A lone tyrosine, set among mostly charged and polar residues in helices and loops, marked this site on the helix-hairpin-helix DNA-binding motif class 1 domain-containing protein. The binder was an antibody Fv. Every structure and verdict on binding here came from computation, with nothing measured at the bench.

Target: MKKLKYSILAAAFCMLPVTLTYANVDTSAITQQVKQAALNINTADVSQLSKLPGIGKKKAQAIIDYREAKGNFTSLEDLKMVKGIGKKLAAKLEGKVSF

Starting design: VH: EVQLVQSGAEVKKPGESLKISCKGSGYTFTEYFIGWVRQMPGKGLEWMGYIDPHNGLARYSEKFKVQVTISADKSISTAYLQWSSLKASDTAMYYCARIVIEGKYQGAMDVWGQGTLVTVSS VL: DIVMTQTPLSLSVTPGQPASISCRSSQSLLNNRGKNKLHWYLQKPGQSPQLLIYEASKRASGVPDRFSGSGSGTDFTLKISRVEAEDVGVYYCMQQYAFPTTFGQGTKVEIK

Predicted complex (target, then binder):
């Protein structure tokens, strides 16, 4: 798994009312835009996990059961160990979770 | 009633392959992980890794990830630990253990196999 | 990896006397659900390990009440209130807070 800490500008647009004009875009201001924090999979509760795409309450509980039984996740690959989370669903979570 | 029964002791020479087994009975095999633990002569317990028998995915501690393969055949409720080329330093007792995923003992190994002694000598 | 350190490594006890074993972890084992992911195992001579204490302080089924576990975070203790001959063996603490799972070095308990 590769974290693109300097190449992903997945901004929560409601947090940055961009009034940019073409001529004076300050790239420092863009990079300082507070990205909506990726959800920490190792500390999130069922309610928080259930907001992830493709993750309902049953899968959220399965995530918690796994980390309680085997310890903290270190990567998206580890998420495939969770009942009901396969390759396709794990890929949808890229950029939305942290470890 | 719940049991993990391991294959018998092995005496091998360096360079030989080996596959040892751990058969579960008295429970639904795919509802628990199976972990493998090494105990070198006169030494403590070392965690090697585990497998989810339901999907066949295994995870290894760094020390063991290139030394052994962990696998399972859920149709016969059996997990395996195997070496492609044994070394004298592989001489040890090897235990399998059932890892509880949910419920009372979550994360603990509540049932252990009897152990398989592997001796590798020239 | 989380390092688990047991003290003492060996303990010789007069029958009927108490015993105490310390286990320290290199980082906290208390998770965000309030559970200490620390377990104790006993390996009697010639036997497989068996679960003794789970989540730092809870006795597994069939474990006599002379065994008790305590501690939180990084410091944990296993106590045997009155050591009996059947308690001889090696005691291991084990963390399941983070992969990979790790064991302490073991504490050998003998009767003198």

H: and L: mark the binder's heavy and light chains, and unprefixed residues belong to the target. Numbering is sequential along each chain, following no antibody scheme.

In the starting model, H:Phe33 and H:Tyr50 met that tyrosine, Tyr66, and nearby Lys70, while CDR-L1 gathered around Glu68. Each design was built from and compared with the best so far, called the template.

The first design combined L:asparagine 31 to tyrosine with L:threonine 101 to tyrosine. The asparagine, in CDR-L1, had hydrogen-bonded to Glu68, and the threonine, in CDR-L3, had grazed Lys70. The calculation strongly disfavored the pair and gave no reliable pose. Two large rings may have crowded the interface, but neither could be blamed individually.

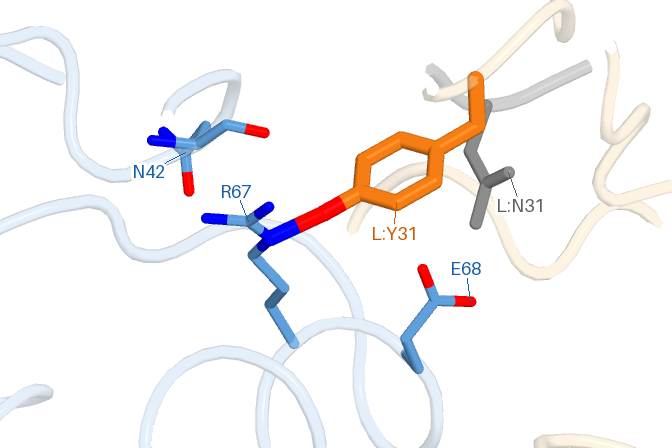
L:asparagine 31 to tyrosine near Asn42, Arg67 and Glu68, with the old side chain gray, the new one orange and target residues blue. In every panel, a dashed line is a polar contact in that particular model; the text follows the consensus of the predictions, so the two can differ.

Next, L:threonine 101 to aspartate changed only the residue grazing Lys70. This design was strongly favored and became the template. L:Asp101 formed a salt bridge with Lys70, and giving that positive charge a partner probably drove the gain. Elsewhere, H:Glu102 settled against Asp65, and L:Lys37 stopped packing against Glu68.

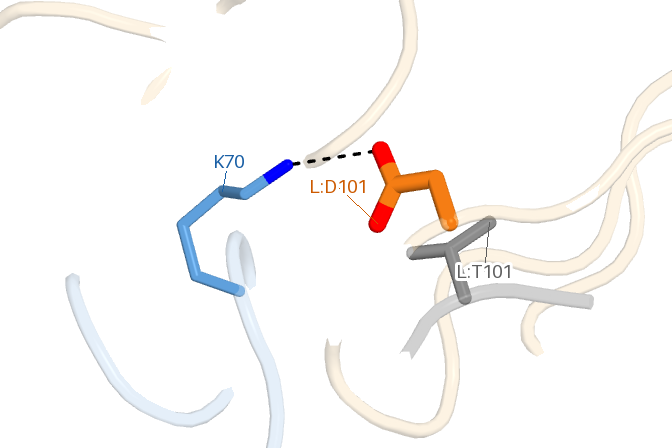
L:threonine 101 to aspartate beside Lys70.

H:threonine 30 to leucine altered a CDR-H1 residue with no lasting target contact. The calculation was indifferent, and the template stayed. Leucine made no stable contact either, so its hydrophobic side chain presumably had no target surface to cover.

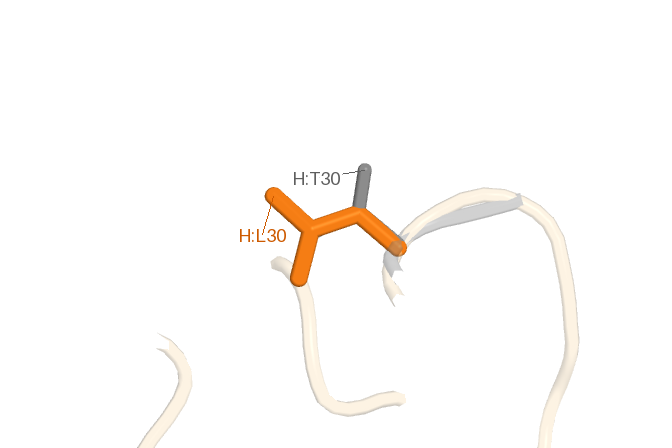
H:threonine 30 to leucine, with no target residue close enough to draw.

Another design paired H:tyrosine 50 to arginine with L:asparagine 31 to tyrosine. H:Tyr50, in CDR-H2, had hydrogen-bonded to Tyr66 and lain against Lys70 and Met81, while L:Asn31 had bonded to Glu68. The combination was heavily disfavored, and no dependable pose emerged. Both designs containing L:Tyr31 had now fared badly, which cast suspicion on it without isolating its effect.

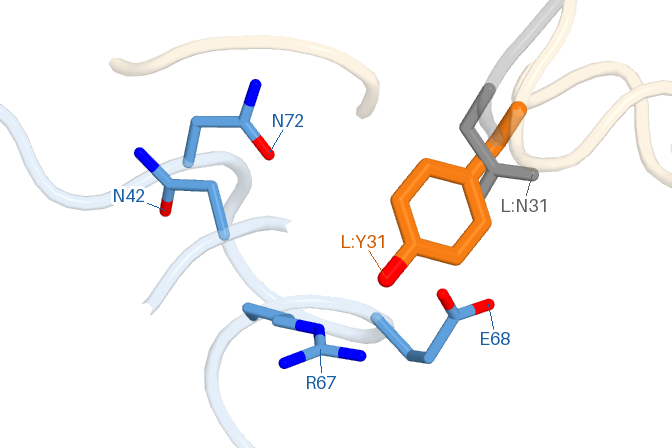
L:asparagine 31 to tyrosine, overlaid on the template's pose near Asn42, Arg67, Glu68 and Asn72.

H:threonine 30 to aspartate put a charge at the CDR-H1 position that still lacked a steady contact. It was neither favored nor disfavored, and was not kept. The aspartate found no partner, apparently lying too far from the target's lysines.

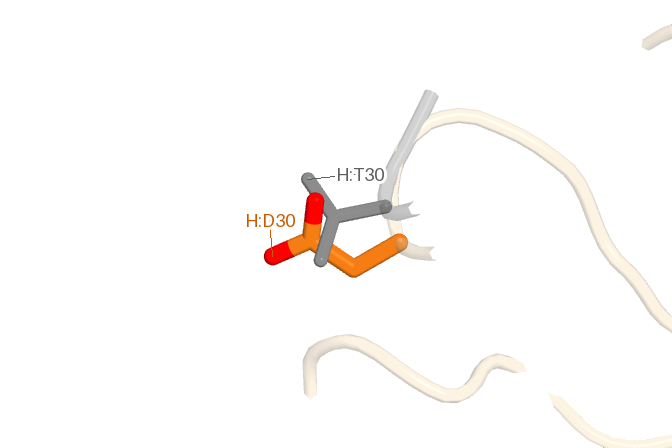
H:threonine 30 to aspartate, with no target residue within drawing range.

In CDR-H3, H:glutamine 106 to proline replaced a residue that hydrogen-bonded to Asp65 and rested against Glu68 and Ala69. The calculation disfavored it sharply and could not place the binder with confidence. Proline cannot donate a hydrogen bond and restricts the backbone, so it may have cost both the Asp65 bond and the loop's shape.

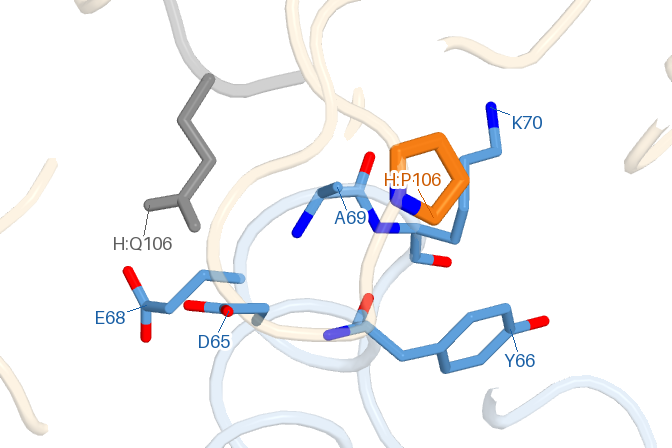
H:glutamine 106 to proline, overlaid on the template's pose near Asp65, Glu68 and Ala69.

Two CDR-H2 mutations came together, H:histidine 54 to aspartate and H:arginine 59 to lysine. The histidine had made no persistent contact, whereas the arginine had salt-bridged Asp78, hydrogen-bonded to Tyr66 and leaned on Met81. The calculation favored this design, and both mutations entered the template. H:Asp54 formed a salt bridge with Lys83, H:Lys59 kept the one with Asp78, and H:Thr30 gained a backbone hydrogen bond to Lys83. Engaging Lys83 was a plausible source of the gain, although the mutations were not tested separately.

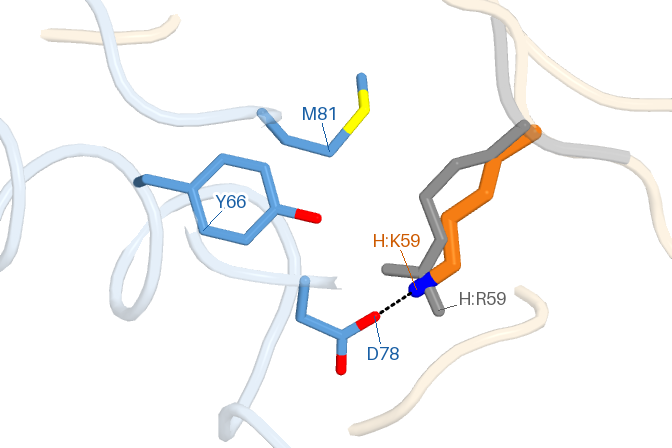
H:arginine 59 to lysine beside Tyr66, Asp78 and Met81.

H:lysine 59 to asparagine then changed the partner of Asp78. This was disfavored. The asparagine only brushed Tyr66 and Met81, and L:Arg33 lost its packing against Ile64. A short, neutral side chain could not maintain the salt bridge, which likely explained the drop.

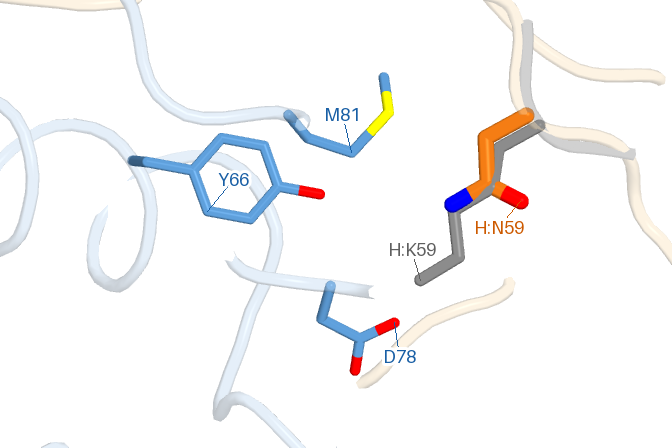
H:lysine 59 to asparagine with Tyr66, Asp78 and Met81.

H:threonine 30 to isoleucine revisited a position whose backbone now bonded to Lys83. The calculation showed no real preference, so threonine remained. The bond survived, as expected for a contact that did not use the side chain.

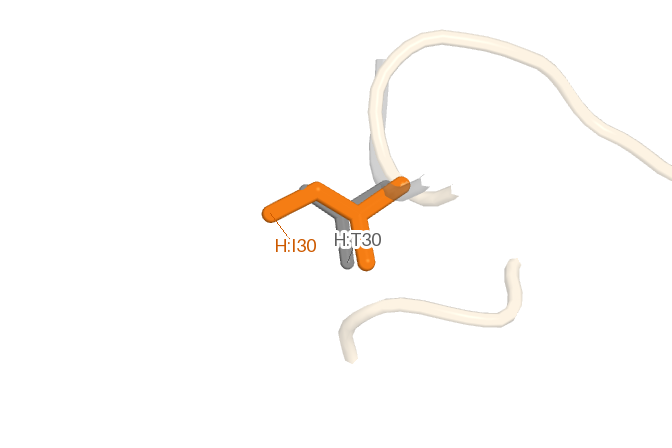
H:threonine 30 to isoleucine, with no target residue near enough to show.

H:isoleucine 101 to proline changed a CDR-H3 residue that lay against Asp65. The design was disfavored by a wide margin. Proline barely reached Asp65 and Ala69, and hydrogen bonds vanished between H:Gln106 and Asp65 and between L:Asn32 and the Asn42 backbone. Those wider losses suggested that a reshaped loop had disturbed the fit.

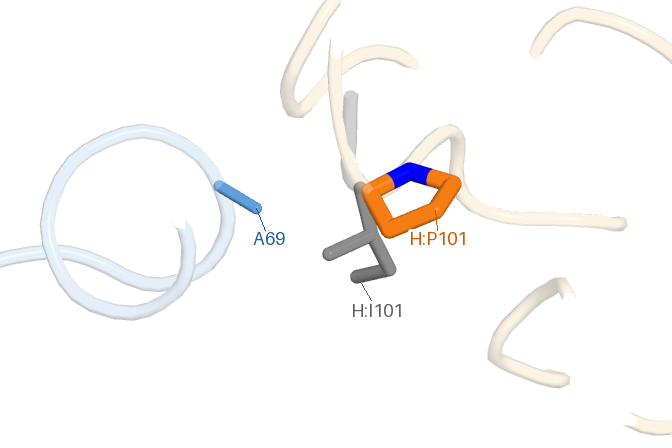
H:isoleucine 101 to proline near Ala69, with the old binder overlaid on the new pose.

With H:tyrosine 50 to serine, a small hydroxyl-bearing residue replaced the ring that bonded to Tyr66 and covered Lys70 and Met81. The calculation disfavored the swap. Serine kept only a glancing contact with Lys70, and L:Asn32 lost its bond to Asn42. The side chain was probably too short to reproduce either the hydrogen bond or the packing.

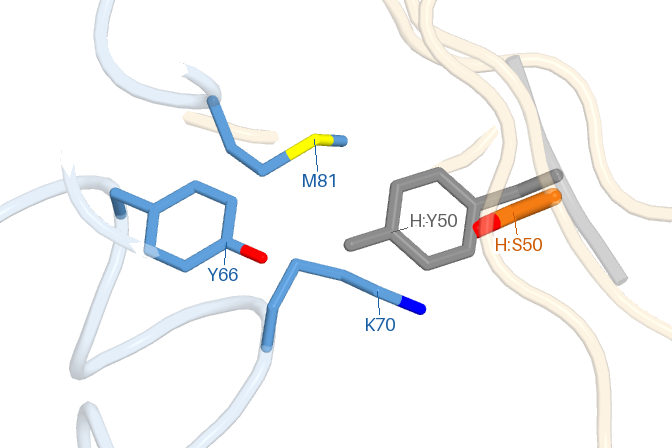
H:tyrosine 50 to serine among Tyr66, Lys70 and Met81.

H:glycine 56 to serine arrived alongside H:glutamine 106 to tyrosine. The glycine, in CDR-H2, had no regular contact, while the glutamine had engaged Asp65, Glu68 and Ala69. Together they were strongly disfavored. H:Ser56 stayed out of contact, and H:Tyr106 still bonded to Asp65 and packed against all three residues. However, H:Ile101 shifted from Asp65 to Ala69, H:Glu102 stopped packing against Asp65, and L:Arg33 left Ile64. The ring may have displaced its neighbors, or serine may have strained a turn suited to glycine; the contacts did not settle which.

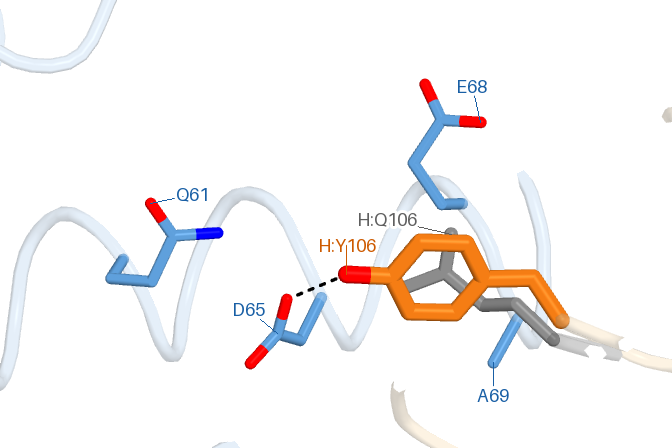
H:glutamine 106 to tyrosine near Gln61, Asp65, Glu68 and Ala69.

H:tyrosine 50 to tryptophan enlarged the ring facing Tyr66, Lys70 and Met81. It came out disfavored. Tryptophan still lay against Lys70 but lost the Tyr66 bond and the Met81 contact, and L:Asn32 again released Asn42. Taken with the serine result, this suggested that the position needed tyrosine's particular combination of ring and hydroxyl.

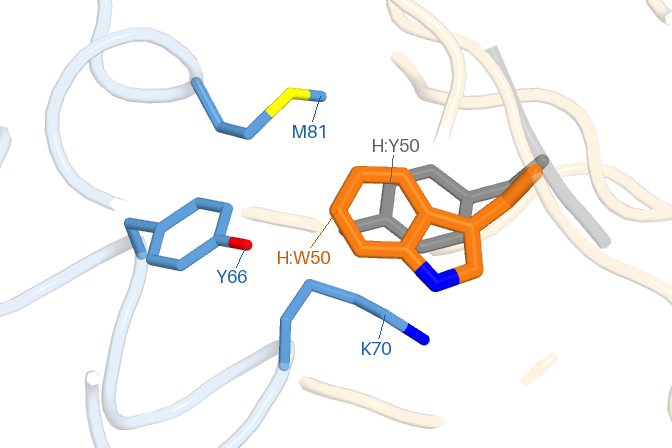
H:tyrosine 50 to tryptophan among Tyr66, Lys70 and Met81.

In CDR-L3, L:glutamine 96 to threonine shortened a residue that hydrogen-bonded to the backbones of Glu68 and Ala69 and pressed against Ala69. Favored by the calculation, this design became the template. Threonine only skimmed Ala69, Lys70 and Gly71. H:Phe33 traded Lys70 for Met81 and H:Ile101 gained packing against Lys70, while L:Asn32 lost contact with Thr43 and L:Lys37 lost its salt bridge to Glu68. The smaller residue may have let the heavy chain sit better, but the contacts offered no clear explanation.

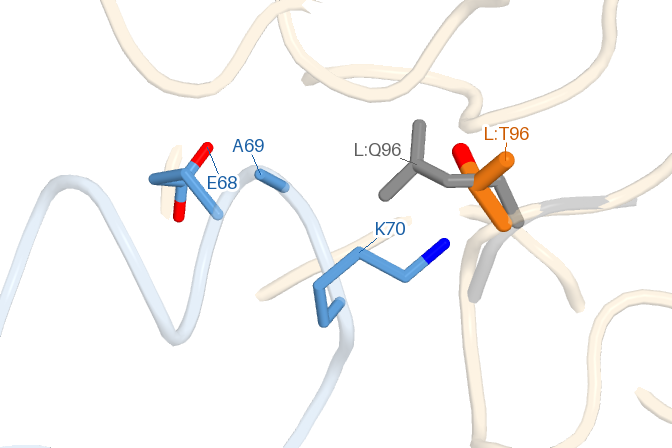
L:glutamine 96 to threonine beside Glu68, Ala69 and Lys70.

H:aspartate 52 to methionine and H:asparagine 55 to tryptophan made CDR-H2 more hydrophobic. The aspartate had salt-bridged Lys83, and the asparagine had bonded to the Lys80 backbone. The calculation rated the pair about level with the template, which was retained. H:Met52 rested on Met81 and H:Trp55 on Ile85 and Gly86, while L:Asn32 lost its Asn42 bond. New packing seemingly offset the lost polar contacts.

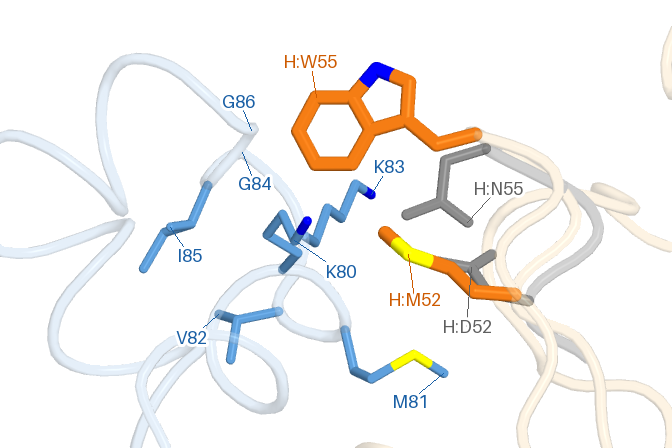
H:aspartate 52 to methionine and H:asparagine 55 to tryptophan along the stretch from Lys80 to Gly86.

L:lysine 35 to arginine changed a CDR-L1 residue in faint contact with Glu68. It made no appreciable difference to the calculation and was not carried forward. Arginine did form a salt bridge with Glu68, but L:Arg33 already supplied one, so another may have added little.

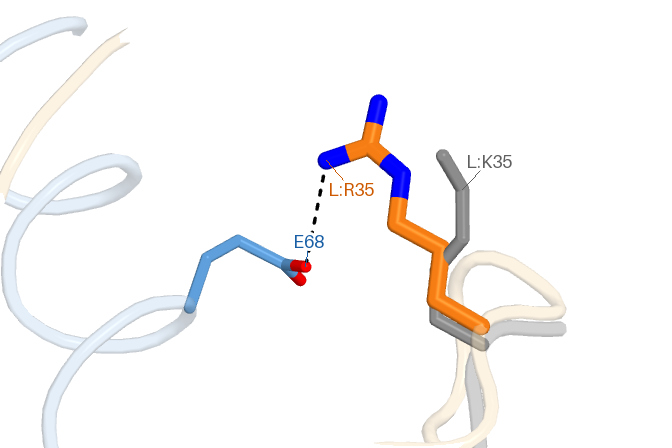
L:lysine 35 to arginine beside Glu68.

The best design overall carried L:threonine 101 to aspartate, H:histidine 54 to aspartate, H:arginine 59 to lysine and L:glutamine 96 to threonine. The calculation strongly favored it over the start and modelled its interface with confidence.

Final design: VH: EVQLVQSGAEVKKPGESLKISCKGSGYTFTEYFIGWVRQMPGKGLEWMGYIDPDNGLAKYSEKFKVQVTISADKSISTAYLQWSSLKASDTAMYYCARIVIEGKYQGAMDVWGQGTLVTVSS VL: DIVMTQTPLSLSVTPGQPASISCRSSQSLLNNRGKNKLHWYLQKPGQSPQLLIYEASKRASGVPDRFSGSGSGTDFTLKISRVEAEDVGVYYCMQTYAFPDTFGQGTKVEIK

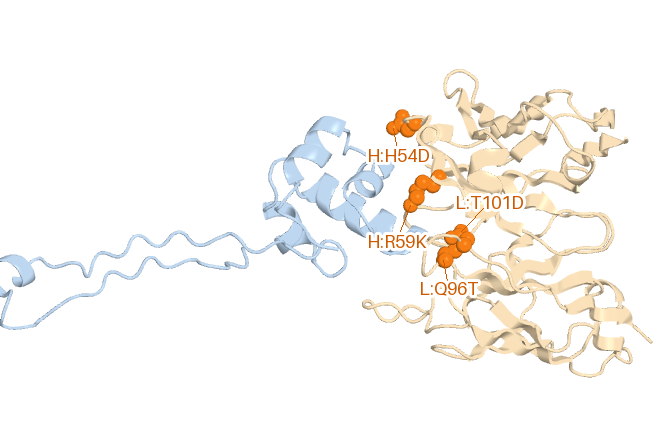
The whole final complex, with the target pale blue, the binder pale orange and side chains that differ from the start as orange spheres.

The predictions favored a binder that met this target's charges with opposite ones: L:Asp101 for Lys70, the clearest single gain, a long positive side chain such as H:Lys59 for Asp78, and probably H:Asp54 for Lys83. They preferred H:Tyr50 against Tyr66 and Met81, the compact L:Thr96 near Ala69, and keeping the amides H:Gln106 and L:Asn31 facing Asp65 and Glu68, though the evidence for L:Asn31 came only from paired mutations.

They disfavored proline at either CDR-H3 position tried, serine or tryptophan in place of H:Tyr50, and the combinations that put tyrosine at either amide. Replacing H:Thr30 or giving Glu68 another positive partner left predicted binding about the same.